# Side-chain swaps in a minibinder against a PHD-type domain-containing protein

The target is a PHD-type domain-containing protein from *Microthlaspi erraticum*.

Target sequence: MRSPNSRKPSYVALVEKIELHVEKNEVKVRVLWYYRPNDLYHGRQNFYGERELLLSDRDDVQSVETIEGKCIVHTLDDFMELKCIREHDYYCRFEYKVHSAVYVPERADVYCLCNKAYNPDVLMVECEKCNDWFHSECIGMTDGEVKKLEHYFCSACSSRDEEVNGDEVDDDEVNDVEVAAPKRRRTG

Starting binder: GVRVRAYMRDGVIIIEIDRSSKSREAYFINQELFSSLSPTEDISFPLDQSDEELEALLREARKSQ

The predicted pose of the binder on its target:
Amino acid sequence: MRSPNSRKPSYVALVEKIELHVEKNEVKVRVLWYYRPNDLYHGRQNFYGERELLLSDRDDVQSVETIEGKCIVHTLDDFMELKCIREHDYYCRFEYKVHSAVYVPERADVYCLCNKAYNPDVLMVECEKCNDWFHSECIGMTDGEVKKLEHYFCSACSSRDEEVNGDEVDDDEVNDVEVAAPKRRRTG
Amino acid sequence: GVRVRAYMRDGVIIIEIDRSSKSREAYFINQELFSSLSPTEDISFPLDQSDEELEALLREARKSQ
């Protein structure tokens, strides 16, 4: 979402080196650029969060005068544990290697029926049997309904419980009606 | 932890910042901002830095331009 004042958003960079060019009385910084998901060539995937950045291996040299301020790029785990997300808080879980055109890691853990990587901006519920995580929409529920669950068992685990008992061909496989509260952990 | 090394190469003092793979301080850069650097006579940089001291060092280096 663009700012109402139409200014371009600032770039984010990791400073690796400071260069003091004494004879010219210049101070420069050598940086690695972070990419925003919207800057990726083939677009933003659904799992990228609003505060997500990708660290690249594209280096650059900038005048120290171009620095507007400081921010913090957390690991995803640390970001998820923040009590309050501030304007300077971002996270990074993927690096983009520009010269080899690969992401590191090349694969992320995937979840839910949709097999997508975790997006911290979107509510999920944990199945108490298989420990997979499911999006509200993918299981046919609203976020409000999911938040009210005391236990949750996904469709596959509900069906498997009936098969373990040795009974089958029974319409008691009503996975859609057996809802359990999800296991959730408050971030500290 | 932030580790800092300083050395000279080709008449340029280089301060390298070695960070862990954990949460990192980063910086907003405005590439549309451009200004001429002013000459200054003094540039001074300590060798041991915390993240806060590194930010102050960058700020002071900007003033000395």

Every structure and change in binding described here comes from computer prediction of the interface, not from measurement.

## Y27P/L37R

Binder strand residue Tyr27 pairs its backbone with target Ala13 and lies against Val15, Ile67 and Lys70; the binder's loop residue Leu37 has no steady partner. The variant is a predicted loss and cannot be placed reliably. Proline lacks an amide hydrogen and probably disrupts strand pairing, though Arg37 may contribute.

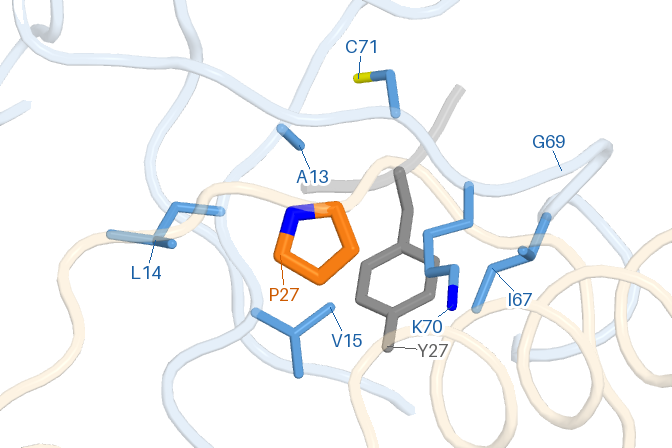
Y27P overlaid on the earlier pose, with the old side chain gray, the new one orange, and target residues including Ala13, Val15 and Ile67 blue. These views use one predicted model apiece and draw its polar contacts as dashes; the discussion ignores those that don't recur across predictions.

## Q31E/E55Q

The binder's Gln31, in a loop, touches target Tyr11, while its helical Glu55 makes no lasting contact. Predicted binding is essentially unchanged, so the starting design stays. In a shifted pose, Glu31 hydrogen-bonds to target Gln62 but approaches the negative Asp60, effects that may cancel.

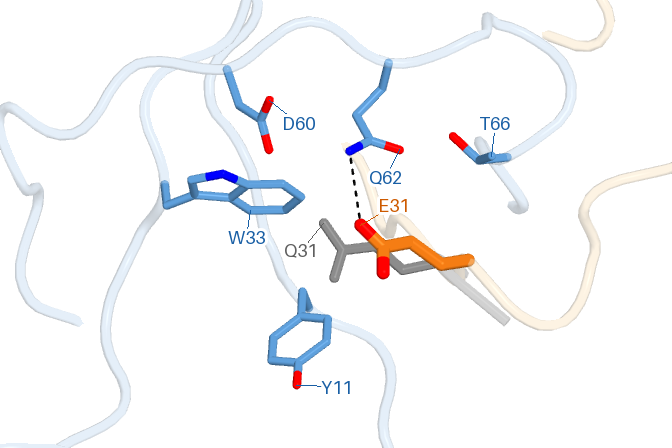
Q31E with target Tyr11, Asp60 and Gln62.

## V12K/A26L

On the binder's strands, Val12 rests against target Glu19 and His21, and Ala26 pairs with the backbone of target Cys71. This variant is expected to be a weaker binder. No dependable pose emerges; leucine may crowd the paired strand, but the swaps cannot be separated.

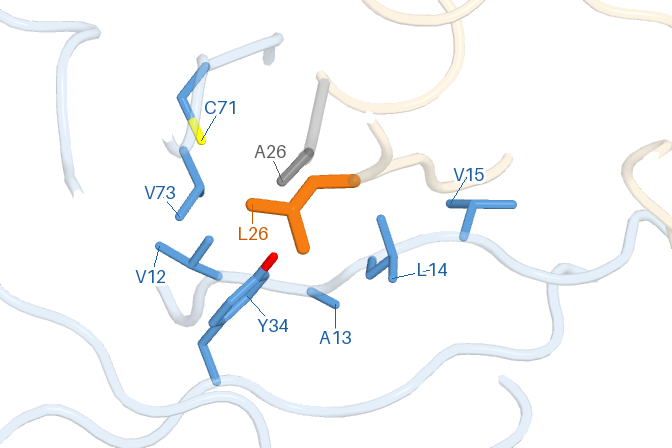
A26L overlaid on the earlier pose, near target Tyr34, Cys71 and Val73.

## R19L

Binder loop residue Arg19 leans on target Leu14. Leucine brings a predicted gain, and this variant becomes the current lead. The pose shifts, and Leu19 touches both Leu14 and Glu16 of the target. A compact hydrocarbon plausibly suits Leu14 and the aliphatic part of Glu16 better than a flexible, charged chain.

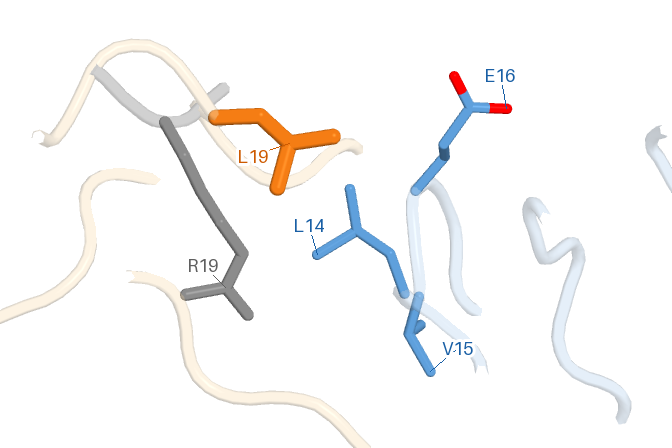
R19L with target Leu14, Val15 and Glu16.

## I15N/Y27N

Binder Ile15 and Tyr27 make backbone bonds to target Ile18 and Ala13 respectively, with the tyrosine also covering target Val15, Ile67 and Lys70. The predicted loss is large, and the placement becomes uncertain. Asparagine is polar and a poor strand former, so either swap could undermine pairing along these hydrophobic surfaces.

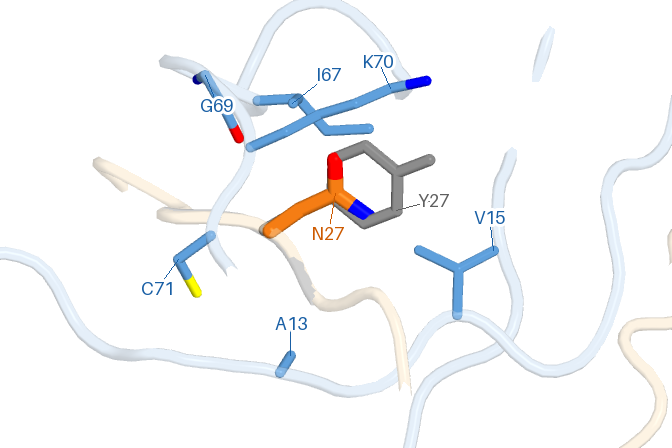
Y27N with target Ala13, Val15, Ile67 and Lys70.

## E25L

Glu25, on a binder strand, lies along target Lys70 and forms a salt bridge with it. The swap gives a predicted loss. Leu25 still touches the lysine in a shifted pose, suggesting that the charge pairing matters beyond simple contact.

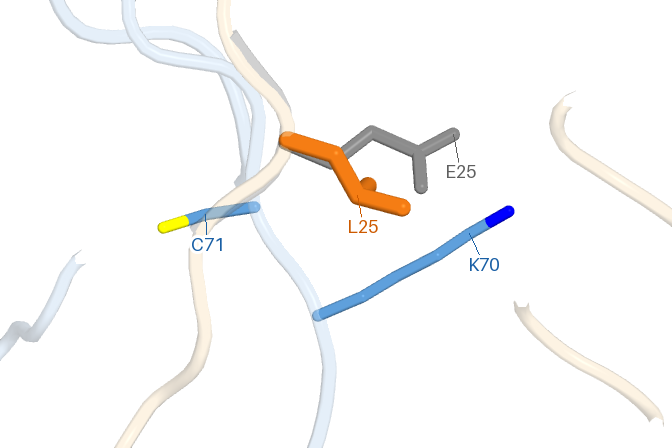
E25L with target Lys70 and Cys71.

## A26V/P39L

In the current lead, Ala26 touches target Tyr34 as well as pairing with Cys71, while the binder's helical Pro39 has no consistent contact. A much weaker binder is expected. There is no trustworthy pose to inspect, but limited room at position 26 is again a possibility.

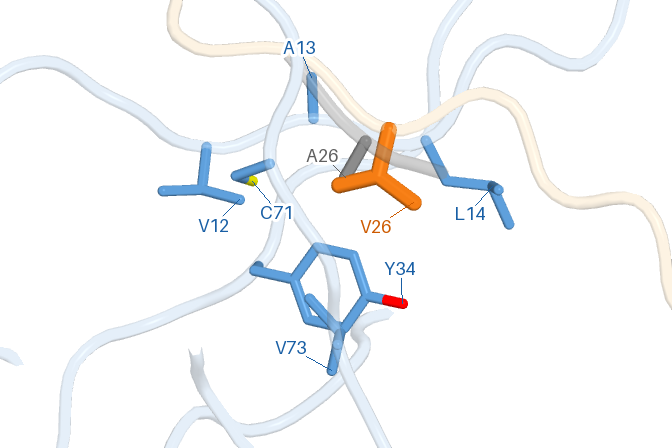
A26V with target Tyr34, Cys71 and Val73.

## S50E/L54T

Binder loop residue Ser50 touches target Tyr41; the binder's helical Leu54 has no regular partner. The prediction hardly moves, and neither swap is kept. The pose shifts, neither new residue engages the target, and binder Ile29 leaves target Ala13, so the lost contacts seem dispensable.

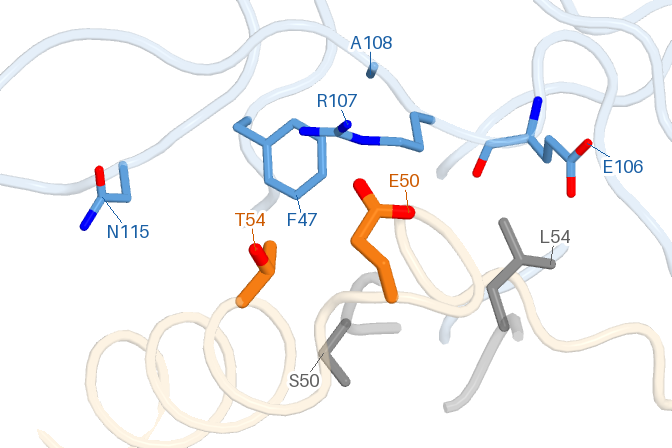
S50E/L54T with the old binder overlaid on the new pose, near target Phe47, Glu106 and Arg107.

## L19A/A26L

Binder Leu19 covers target Leu14 and Glu16, and binder Ala26 sits by target Tyr34 and Cys71. Together the swaps produce a large predicted loss, with no reliable pose. Trimming Leu19 probably sacrifices useful packing. Enlarging Ala26 has accompanied a loss each time, though always alongside another swap.

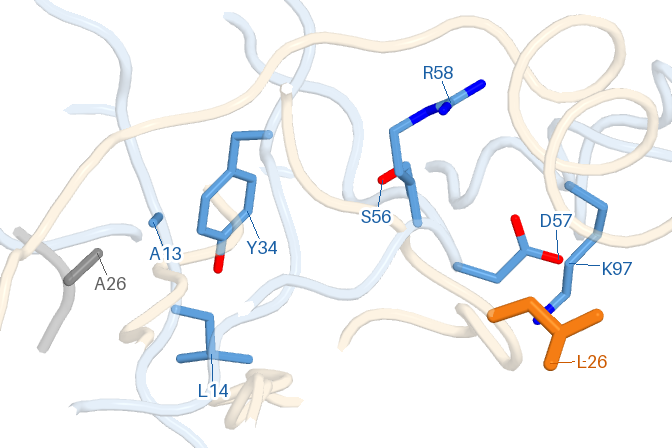
A26L overlaid on the earlier pose, near target Ala13, Leu14 and Tyr34.

## R24K/Y27V

Binder Arg24 touches target Leu14 and pairs with Val73; along the same binder strand, Tyr27 covers target Val15, Ile67 and Lys70. The variant is expected to be a stronger binder and becomes the current lead.

Lys24 reproduces the arginine's contacts. Val27 keeps its backbone bond to target Ala13 and now nestles against that residue, Val15 and Ile67, releasing Lys70; binder Ile29 loses its contact with the alanine. A strand-favoring valine may fit this patch more neatly, although Lys24 could share the credit.

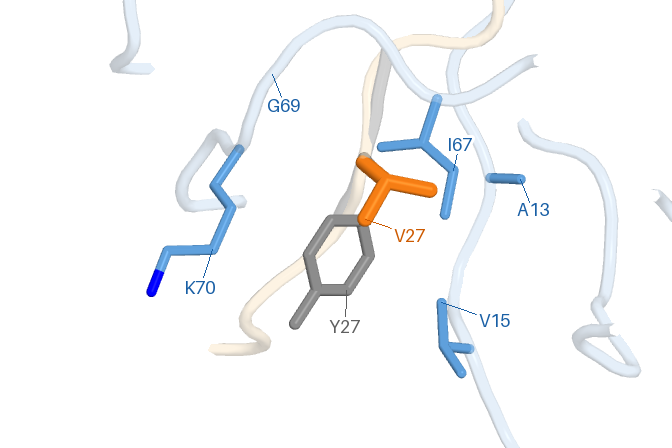
Y27V with target Ala13, Val15 and Ile67.

## L37F/I43K

Binder Leu37 only grazes target Ser63, Glu65 and Thr66, while the binder's helical Ile43 meets target Tyr11 and Trp33. Predicted binding stays level, and the current lead stands. Phe37 finds target Trp33 and Arg58, Lys43 target Tyr41, and binder Pro39 target Tyr35, apparently an even trade.

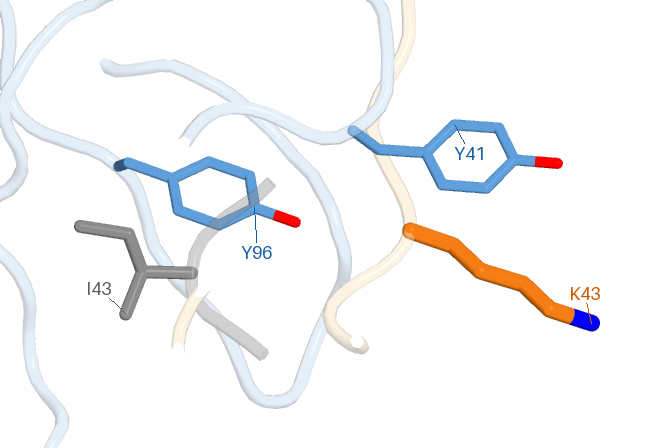
I43K with the old binder overlaid on the new pose, near target Tyr41 and Tyr96.

## V12Q

Binder Val12 sits against target Glu19 and His21. Glutamine here means a predicted loss. The pose shifts: Gln12 reaches target Lys24, binder Ile13 moves its backbone bond from target Leu20 to Val22, and binder Ile14 leaves target Lys17. Binder Arg9 gains a salt bridge to target Glu19 but nears the positive Arg30. Valine probably helps hold this strand in register.

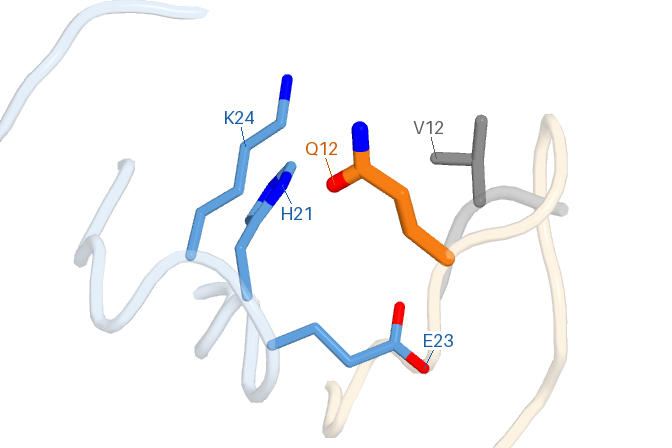
V12Q with the old binder overlaid on the new pose, near target His21, Glu23 and Lys24.

## I29K/F45Y

Binder strand residue Ile29 pairs with target Tyr11 and tucks among Tyr11, Trp33, Thr66 and Ile67; the binder's helical Phe45 brushes target Tyr35. This variant is expected to be a far weaker binder.

Lys29 keeps the backbone bond and hydrogen-bonds to target Gln62 but loses Trp33 and Ile67, while binder Tyr45 finds no steady partner. As the pose shifts, binder Phe28 and Asn30 also lose contacts. A charge in this largely hydrophobic site is the likelier cause.

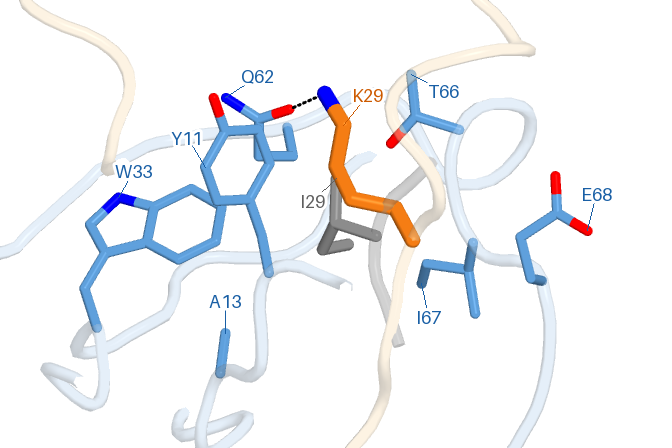
I29K with target Tyr11, Trp33, Gln62 and Ile67.

## F28Y/P46L

Binder strand residue Phe28 pairs with target Glu68 and Gly69, amid neighbors including Val12, Cys71 and Tyr90. The binder's helical Pro46 skims target Tyr35, Asp39 and Tyr41. The result is a predicted gain, and both swaps join the current lead.

Tyr28 adds hydrogen bonds to target His88 and Tyr90. The pose shifts, and Leu46 settles on a different surface, target Ile18 and Ile67, while binder Ile15 regains packing against that Ile18. The new hydroxyl and the hydrophobic helix contact could each help.

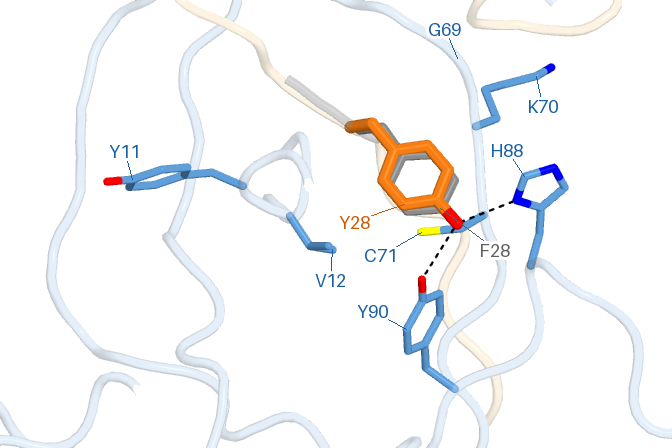
F28Y with target Val12, His88 and Tyr90.

## N30S/S35A

In the binder loop, Asn30 bonds to target Thr66 and Ser35 to target Glu65, both backbone to backbone. A stronger binder is expected, making this the current lead. Ser30 keeps its bond and Ala35 disengages, while binder Leu33 and Phe34 take over the packing and backbone bond at target Glu65. The loop may simply settle better, through either swap.

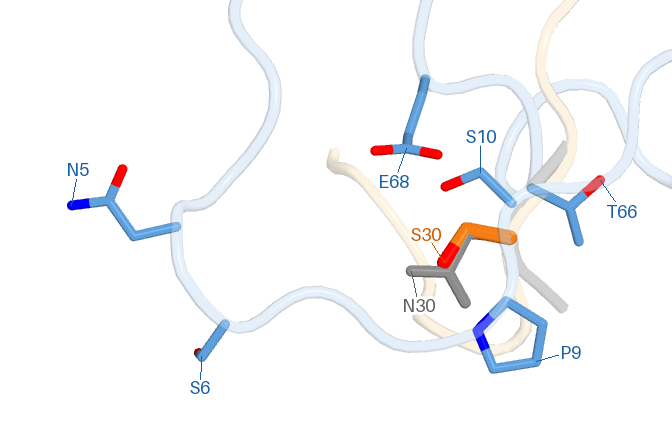
N30S with target Ser10, Thr66 and Glu68.

## E32R/L58Y

Binder loop residue Glu32 lightly contacts target Glu65 and Thr66; the binder's helical Leu58 has no stable contact. The pair gives a predicted loss. Tyr58 reaches target Leu20, but Arg32 approaches target Arg7, and binder Ile15 loses its packing on target Ile18. Charge repulsion may outweigh the added contact.

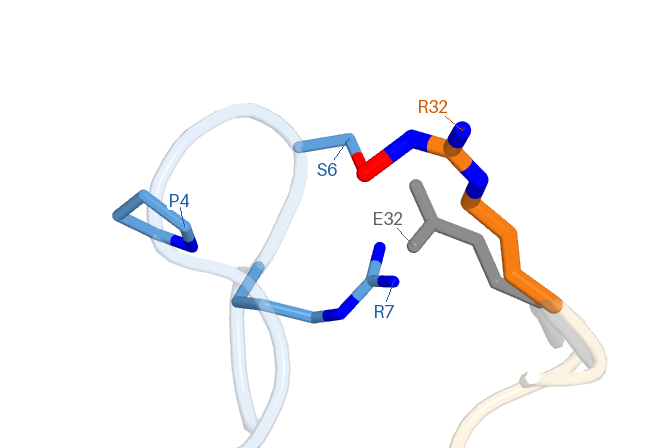
E32R with target Pro4, Ser6 and Arg7.

## E32R/L33P

Next to the lightly engaged Glu32, binder Leu33 rests on target Glu65. This variant is expected to be a weaker binder than the current lead. Pro33 preserves the contact, and Arg32 again sits near target Arg7. The recurrence points to repulsion, though proline might also strain the loop.

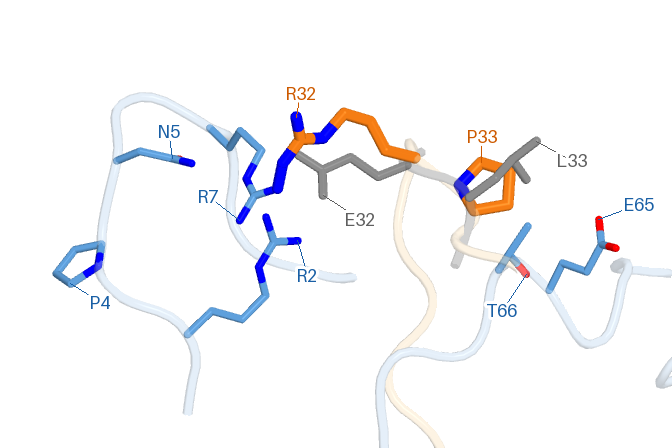
E32R/L33P with target Arg7, Glu65 and Thr66.

## What this target wants from a binder

The best design carries R19L/R24K/Y27V/F28Y/N30S/S35A/P46L, a large predicted gain over the start, with a confidently modelled interface.

Final binder: GVRVRAYMRDGVIIIEIDLSSKSKEAVYISQELFASLSPTEDISFLLDQSDEELEALLREARKSQ

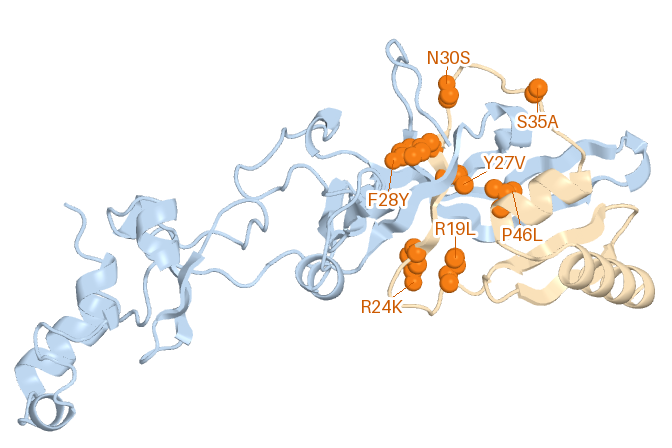
The final complex, with the target pale blue, the binder pale orange and side chains that differ from the start as orange spheres.

The predictions favor two binder strands paired with the target's backbone. Residues 11–17 follow target Glu16 to Val22, with β-branched side chains at binder positions 12, 13, 15 and 17. Residues 24–29 run between target Tyr11 to Ala13 and Glu68 to Val73. Here the favored pattern is glutamate at 25 (although its salt bridge is absent from the final model), alanine at 26, a compact hydrophobe at 27, tyrosine at 28 and isoleucine at 29.

Around the strands, binder Leu19 covers target Leu14, the only predicted gain traced to a single swap, and the binder's helical Ile43, Leu46 and Leu47 gather on target Ile18.

The predictions disfavor glutamine at binder position 12 and leucine at 25. On the less direct evidence of paired swaps, they also argue against bulk at 26, asparagine at 15, proline or asparagine at 27, lysine at 29, and arginine at 32 beside target Arg7.